# Reading a minibinder's interface with a PDZ protein

The starting design is a 72-residue minibinder that rests its second helix against a multi PDZ domain protein 1-like protein from Psoroptidia, possibly just one domain of it.

Target sequence: MMVVMMMMMMMILEQNSTKIIELYKGPNGFGFSIVGGYESMHGNLPICVSKIIPNGSASIDGRLQKGDILLTVNGIDLNGLTHDEVVDILKNIDGECQLLILNGR

Starting binder: ESEKELKKKVKFFKKFLEANGLKVEVIKKDGVYTIYVRVKDPKIAEIIEYLFIMLFLLDDPNNKKVKLIIKQ

In silico complex, binder last:
Amino acid sequence: MMVVMMMMMMMILEQNSTKIIELYKGPNGFGFSIVGGYESMHGNLPICVSKIIPNGSASIDGRLQKGDILLTVNGIDLNGLTHDEVVDILKNIDGECQLLILNGR
Amino acid sequence: ESEKELKKKVKFFKKFLEANGLKVEVIKKDGVYTIYVRVKDPKIAEIIEYLFIMLFLLDDPNNKKVKLIIKQ
Repeated sequence: MMVVMMMMMMMILEQNSTKIIELYKGPNGFGFSIVGGYESMHGNLPICVSKIIPNGSASIDGRLQKGDILLTVNGIDLNGLTHDEVVDILKNIDGECQLLILNGR
Repeated sequence: ESEKELKKKVKFFKKFLEANGLKVEVIKKDGVYTIYVRVKDPKIAEIIEYLFIMLFLLDDPNNKKVKLIIKQ
């Protein structure tokens, strides 16, 4: 049972889930929060969207959702980066960011 | 999230992973559950990490009472 369930989840993660979206920076950033990162308080975890801020850029765009995994930001691989390092990358982007995401639906 | 609900989630996660052939140890210290999972395959580790996020963190992103440690 688990092997089948794990294989199904691997197929979902590999096949239906990566996409590229473009967000534009608003007055309060891109309008989402993250959890995870290398050496986070919960362990070594991928960067995951934890909140879409109402009326922010991500909310208005509509494609990014709670539970999505961020893989790259403007081509920068997020694997192995801490939470704060990823926040800093996002903070230092002016204008448009391109996100490669793994859809958590 | 109450302690009772967290304990249920930890038990469920451990049982689910063990049912799938994984070696799991849970240690509770100072109110914090640390879940150790031994796995060599990085793709399986990624699945476990995502399941952990979904079960413990999406609705409670500041949950300080649970950790996941993947061991090879």

The binder's second helix touches the target's L45, P46 and C48, and both of its helices meet the target's methionine-rich helix. A binder loop and the third strand reach the target's H42, and the loop also meets the target's K66.

Every structure and binding effect described here is a computational prediction, with no measurement behind it. Each mutant is built on the running best and compared with it.

## 1. Positions 41 and 61

The binder's D41 has no steady target contact, while P61 grazes the target's V35, H42 and S50. Does changing D to N at position 41 and P to D at position 61 strengthen the hold?

No, predicted binding stays roughly where it was, and the starting design stands. Neither new residue engages the target. The salt bridge from the binder's D59 to the target's K66 disappears, so it may be dispensable.

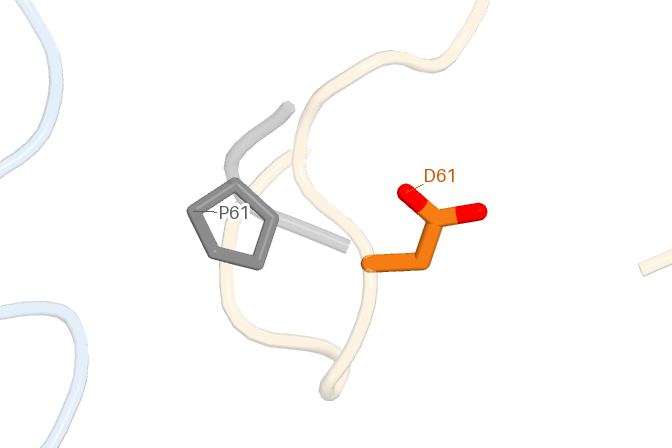
P to D at position 61, with the old binder laid onto the new pose, in the close-up colours of gray for old side chains, orange for new and blue for target residues (none near enough here). These views use one predicted model apiece and draw its polar contacts as dashes; the discussion ignores those that don't recur across predictions.

## 2. Positions 63 and 64

The binder's N63 hydrogen-bonds through its backbone to the target's H42, and K64 brushes the target's M41. What is the verdict on N to E at position 63 with K to D at position 64: tighter, looser or the same?

Looser, by prediction. The backbone bond survives, but contacts shift around the binder's D59. Adding negative charge to an already acidic loop may unsettle it.

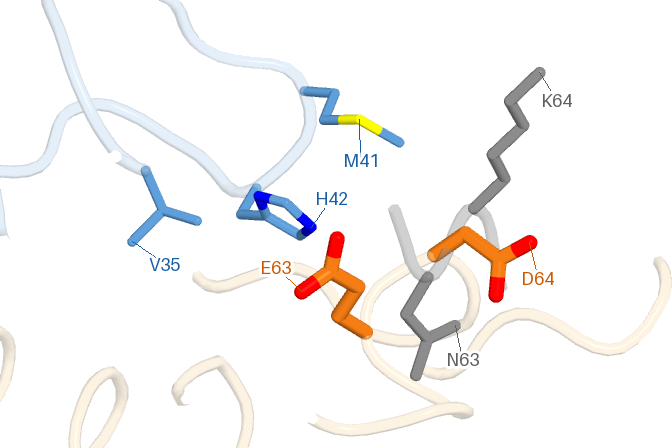
N to E at position 63 and K to D at position 64, with the target's V35, M41 and H42.

## 3. Positions 16 and 67

The binder's F16 lies against the target's M2 and M5, and K67 against the target's H42. Does a mutant with F to Y at position 16 and K to V at position 67 retain less affinity?

Yes, far less is predicted, and no reliable pose emerges. A hydroxyl may sit poorly among methionines, or valine may be too short beside the histidine.

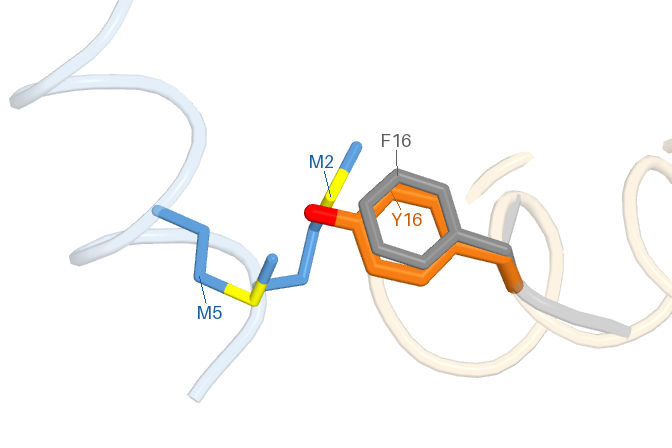
F to Y at position 16, laid onto the earlier pose, with the target's M2 and M5.

## 4. Positions 49 and 53

The binder's E49 and I53 both rest on the target's L45 and P46, and I53 also meets C48 there. Would E to S at position 49 and I to L at position 53 strengthen the grip?

No, the modelled grip weakens sharply. S49 only skims the target, L53 trades the target's L45 for V35, and the binder's Y50 loses its hydrogen bond to the target's G67 backbone. Uncovering the target's L45 is a plausible cost.

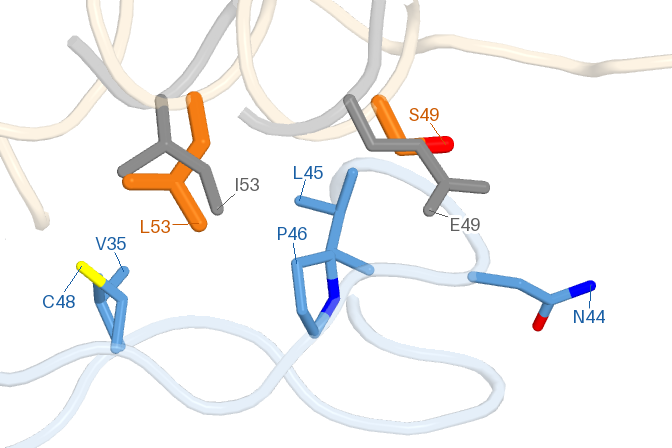
E to S at position 49 and I to L at position 53, with the target's V35, L45, P46 and C48.

## 5. Positions 49 and 69

The binder's E49 covers the target's L45 and P46, while the binder's I69 has no lasting contact. Does E to Q at position 49 with I to V at position 69 strengthen the hold?

No, computed binding is about level, so neither mutation is kept. Q49 preserves the packing and adds a hydrogen bond to the target's N44 backbone, while V69 stays clear. Length seems to matter more than charge at position 49.

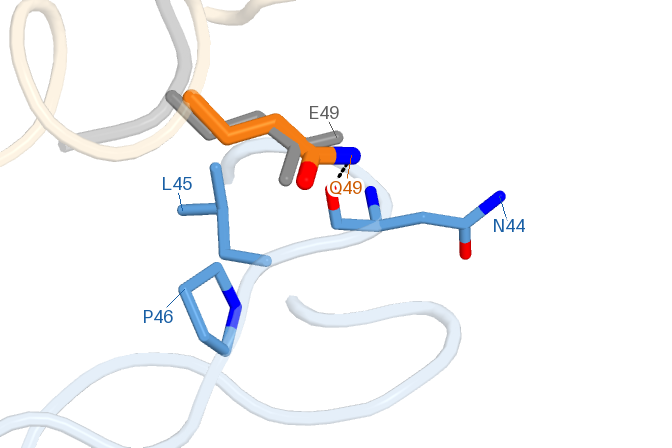
E to Q at position 49, with the target's N44, L45 and P46.

## 6. Positions 47 and 57

The binder's I47 nestles against the target's M6, M10 and L13, and L57 against the target's H42. Is binding tighter, looser or the same with I to L at position 47 and L to N at position 57?

Much looser, the prediction says, with no trustworthy placement. Asparagine makes a greasy contact polar and leucine branches differently from isoleucine, so either could spoil the fit.

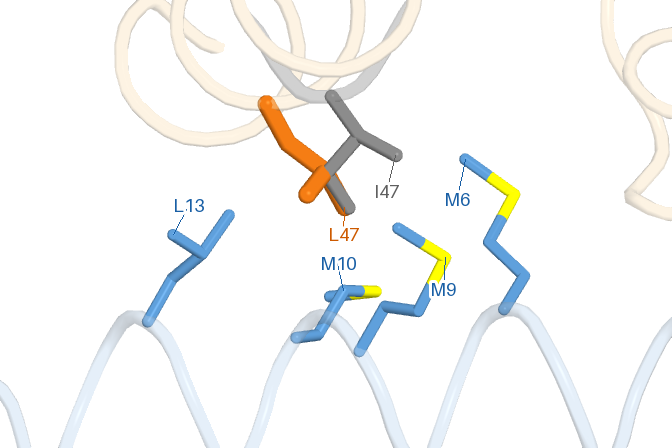
I to L at position 47, with the target's M6, M9, M10 and L13.

## 7. Positions 53 and 63

The binder's I53 sits on the target's L45, P46 and C48, and N63 bonds to the target's H42. Does I to Y at position 53 with N to E at position 63 leave less affinity?

Yes, predicted affinity falls steeply and the pose is uncertain. Tyrosine may be too bulky for this site, though E63 also appeared in the unfavorable mutant 2.

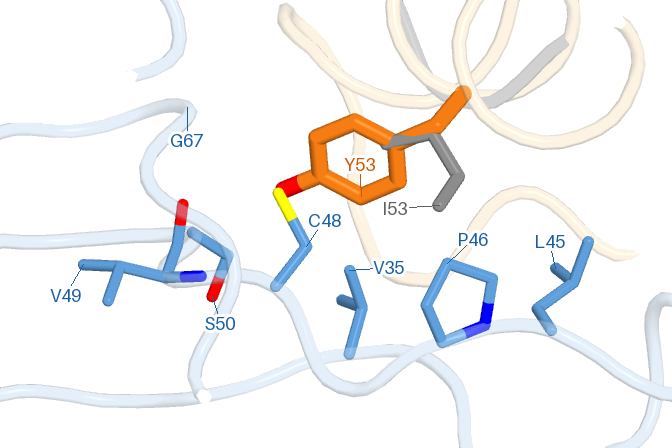
I to Y at position 53, laid onto the earlier pose, with the target's L45, P46 and C48.

## 8. Positions 64 and 67

The binder's K64 grazes the target's M41, and K67 leans on the target's H42. Would K to P at position 64 and K to R at position 67 strengthen the grip?

Yes, predicted binding strengthens, and this mutant becomes the running best. Both new residues keep the old partners, so contacts don't explain the gain. Proline may stiffen the loop, or arginine's flat tip may suit the histidine ring.

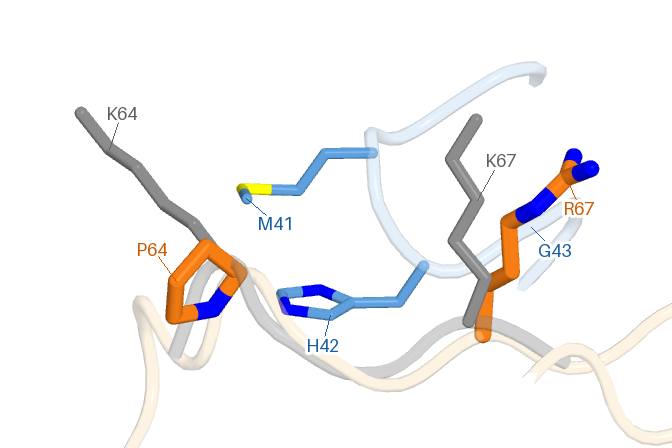
K to P at position 64 and K to R at position 67, with the target's M41, H42 and G43.

## 9. Positions 16 and 20

The binder's F16 now touches the target's M5 and M9, while N20 contacts the target's M6 and hydrogen-bonds to its backbone. Does F to M at position 16 with N to R at position 20 strengthen the hold?

No, modelled binding gets weaker. The binder's M16 finds no steady partner, and R20 moves to the target's M9 without that bond. Both losses probably loosen the first helix's contact.

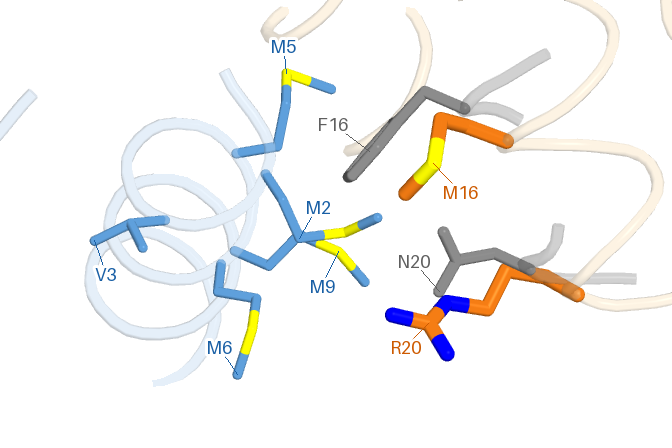
F to M at position 16 and N to R at position 20, with the target's M5, M6 and M9.

## 10. Positions 20 and 49

The binder's N20 holds the target's M6, and E49 meets the target's L45 and P46. What is the verdict on N to R at position 20 with E to Q at position 49?

Looser, as computed. R20 hardly reaches the target's M6, while Q49 again bonds to the target's N44. Since mutant 5 tolerated Q49, arginine is the likelier cause.

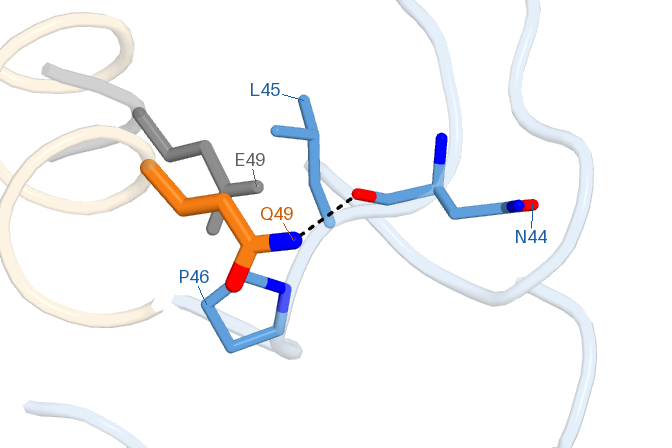
E to Q at position 49, with the target's N44, L45 and P46.

## 11. Positions 49 and 52

The binder's E49 lies on the target's L45 and P46, and F52 spans the target's H42 and L45. Does a mutant with E to S at position 49 and F to L at position 52 retain less affinity?

Yes, much less is expected, and the binder cannot be placed with confidence. Both side chains shrink, which may expose the target's L45, echoing mutant 4.

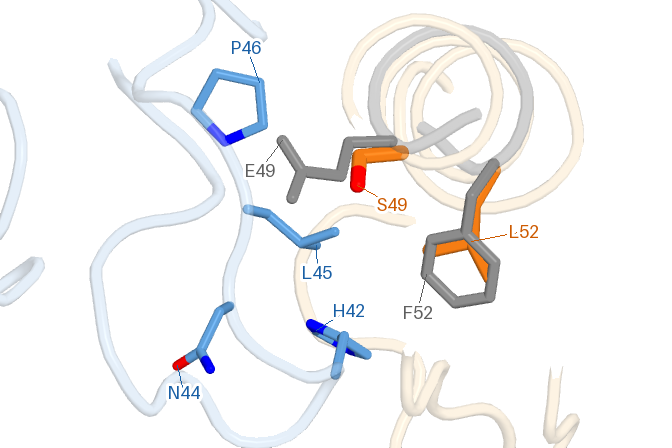
E to S at position 49 and F to L at position 52, with the target's H42, L45 and P46.

## 12. Positions 46 and 54

Neither E46 nor M54, on the binder's second helix, steadily touches the target. Would E to F at position 46 and M to R at position 54 strengthen the grip?

Yes, the predicted grip tightens, giving a new running best. F46 settles among the target's L13, P46, I69 and L102, while R54 just brushes the target's G67. Covering that hydrophobic patch with a ring is the likely benefit, though the mutations arrive together.

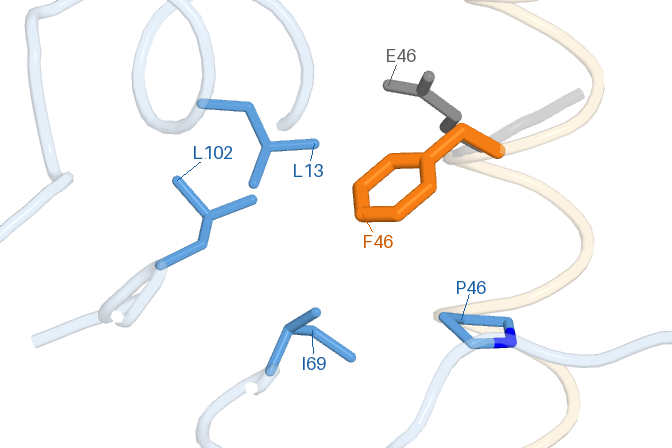
E to F at position 46, with the target's L13, P46, I69 and L102.

## 13. Positions 46 and 57

The binder's F46 occupies that patch, and L57 touches the target's V35 and H42. Does F to Y at position 46 with L to K at position 57 strengthen the hold?

No, predicted binding gets far weaker, without a dependable pose. Each mutation brings a polar group into a largely nonpolar contact, and either could be responsible.

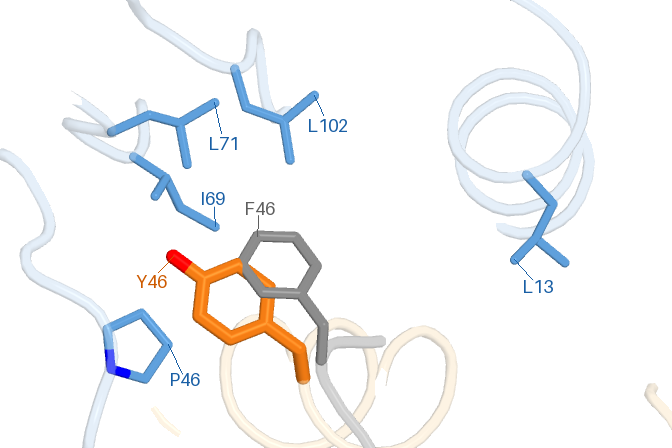
F to Y at position 46, with the target's L13, P46, I69, L71 and L102.

## 14. Positions 46 and 49

The binder's F46 and E49 both touch the target's P46, among other neighbors. Is binding tighter, looser or the same with F to G at position 46 and E to R at position 49?

Far looser in the model. R49 keeps the packing and bonds to the target's N44 backbone, but G46 contacts nothing. Glycine vacates the patch and may also destabilize the helix.

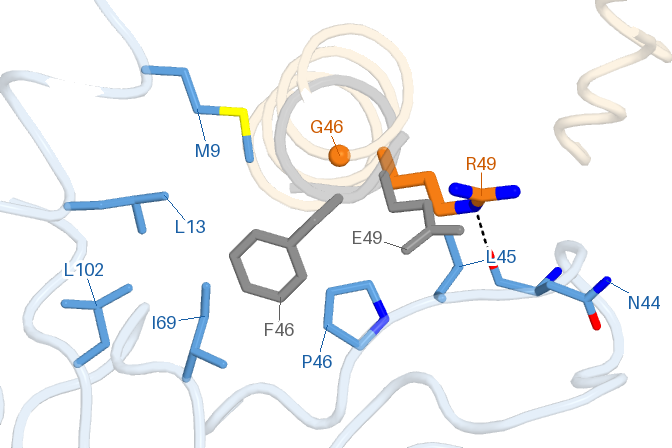
F to G at position 46 and E to R at position 49, with the target's L13, N44, P46 and L102.

## 15. Positions 43 and 49

The binder's K43 skims the target's E14, and E49 rests on the target's L45 and P46. Does K to R at position 43 with E to Q at position 49 leave less affinity?

No, predicted affinity is about the same, and the running best stands. R43 has no steady contact. Q49 bonds to the target's N44 once more, apparently to little effect.

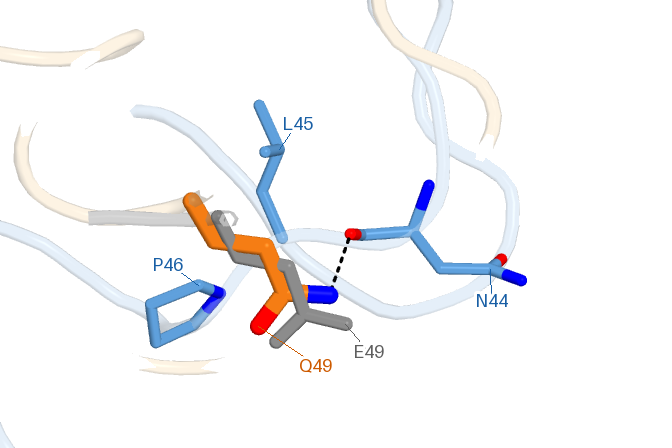
E to Q at position 49, with the target's N44, L45 and P46.

## 16. Positions 46 and 62

The binder's F46 covers the hydrophobic patch, and N62 grazes the target's M41 and H42. Would F to T at position 46 and N to L at position 62 strengthen the grip?

No, the computed grip weakens greatly. L62 keeps the same light touch, while T46 loses the patch, which points to the missing ring.

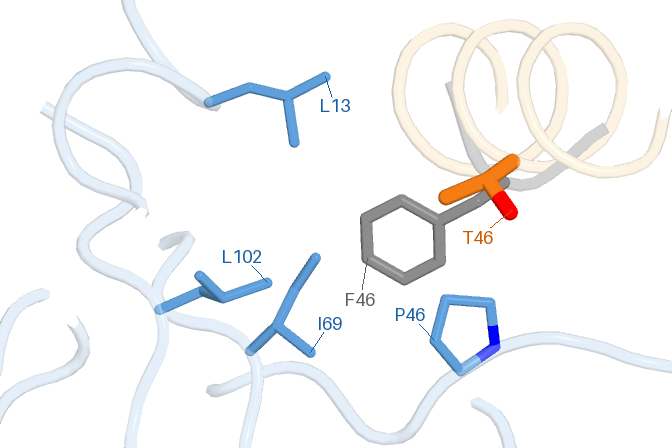
F to T at position 46, with the target's L13, P46, I69 and L102.

## 17. Positions 54 and 67

The binder's R54 brushes the target's G67, and R67 lies against the target's H42. Does R to T at position 54 with R to S at position 67 strengthen the hold?

No, predicted binding declines. T54 falls out of contact, while S67 still meets the histidine. The contacts explain little, though either arginine's reach or charge could matter.

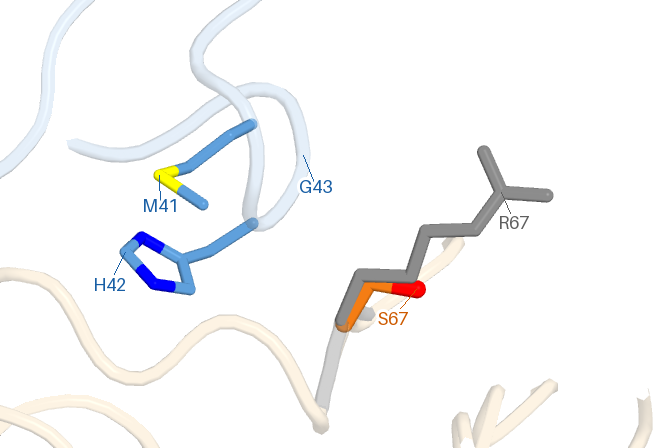
R to S at position 67, with the target's M41, H42 and G43.

## 18. Positions 43 and 52

The binder's K43 lightly touches the target's E14, and F52 bridges the target's H42 and L45. What is the verdict on K to L at position 43 with F to V at position 52?

Much looser, by prediction. Neither replacement holds a contact. Mutant 15 lost the touch at position 43 without harm, so valine's short reach is the likelier problem.

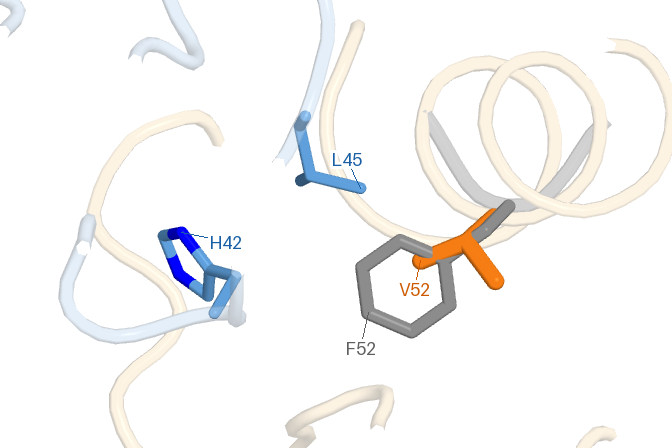
F to V at position 52, with the target's H42 and L45.

## 19. Positions 44 and 58

The binder's I44 meets the target's M10, while L58 rests on the target's G67 and bonds through its backbone to the target's K66. Does a mutant with I to Q at position 44 and L to M at position 58 retain less affinity?

Yes, it is predicted to retain less. Q44 leaves the methionine, and M58 keeps the bond but shifts onto the target's S50 and K66. Either change in packing could account for it.

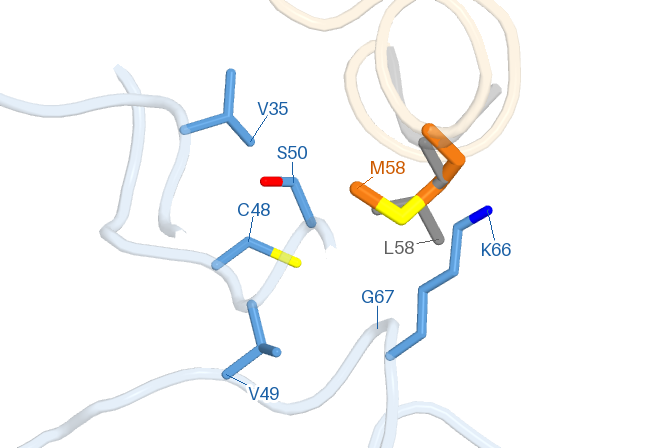
L to M at position 58, with the target's S50, K66 and G67.

## What this target wants

The overall best is mutant 12, which carries E to F at position 46, M to R at position 54, K to P at position 64 and K to R at position 67. Its interface is modelled with confidence, and its predicted binding is far better than the starting design's.

Final binder: ESEKELKKKVKFFKKFLEANGLKVEVIKKDGVYTIYVRVKDPKIAFIIEYLFIRLFLLDDPNNPKVRLIIKQ

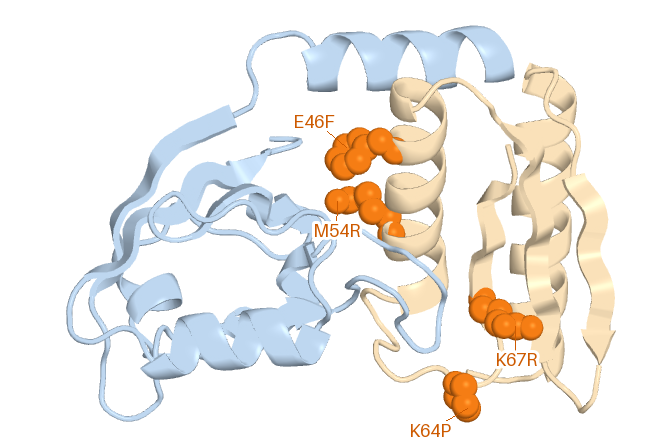
The final complex, with the target pale blue, the binder pale orange and side chains that differ from the start as orange spheres.

The predictions favor a largely hydrophobic second helix on the binder, though paired mutations make each position's share an inference. Phenylalanine suits position 46, against the target's L13, P46, I69 and L102, and position 52, against the target's H42 and L45. The binder's I44, I47, I53 and L57 supply aliphatic packing, and position 49 takes a long side chain such as glutamate or glutamine.

Around that core, the favored binder keeps F16 and N20 by the target's methionines, along with its own R54, P64 and R67. Its Y50 bonds to the target's G67 backbone, and its L58, N63 and L68 anchor it through backbone hydrogen bonds.

The predictions discourage shrinking binder positions 46, 49 or 52, enlarging 53, making 57 polar, putting arginine at 20, or adding acids at 63 and 64. Covering the target's nonpolar surface appears to count for more than adding a hydrogen bond at its edge.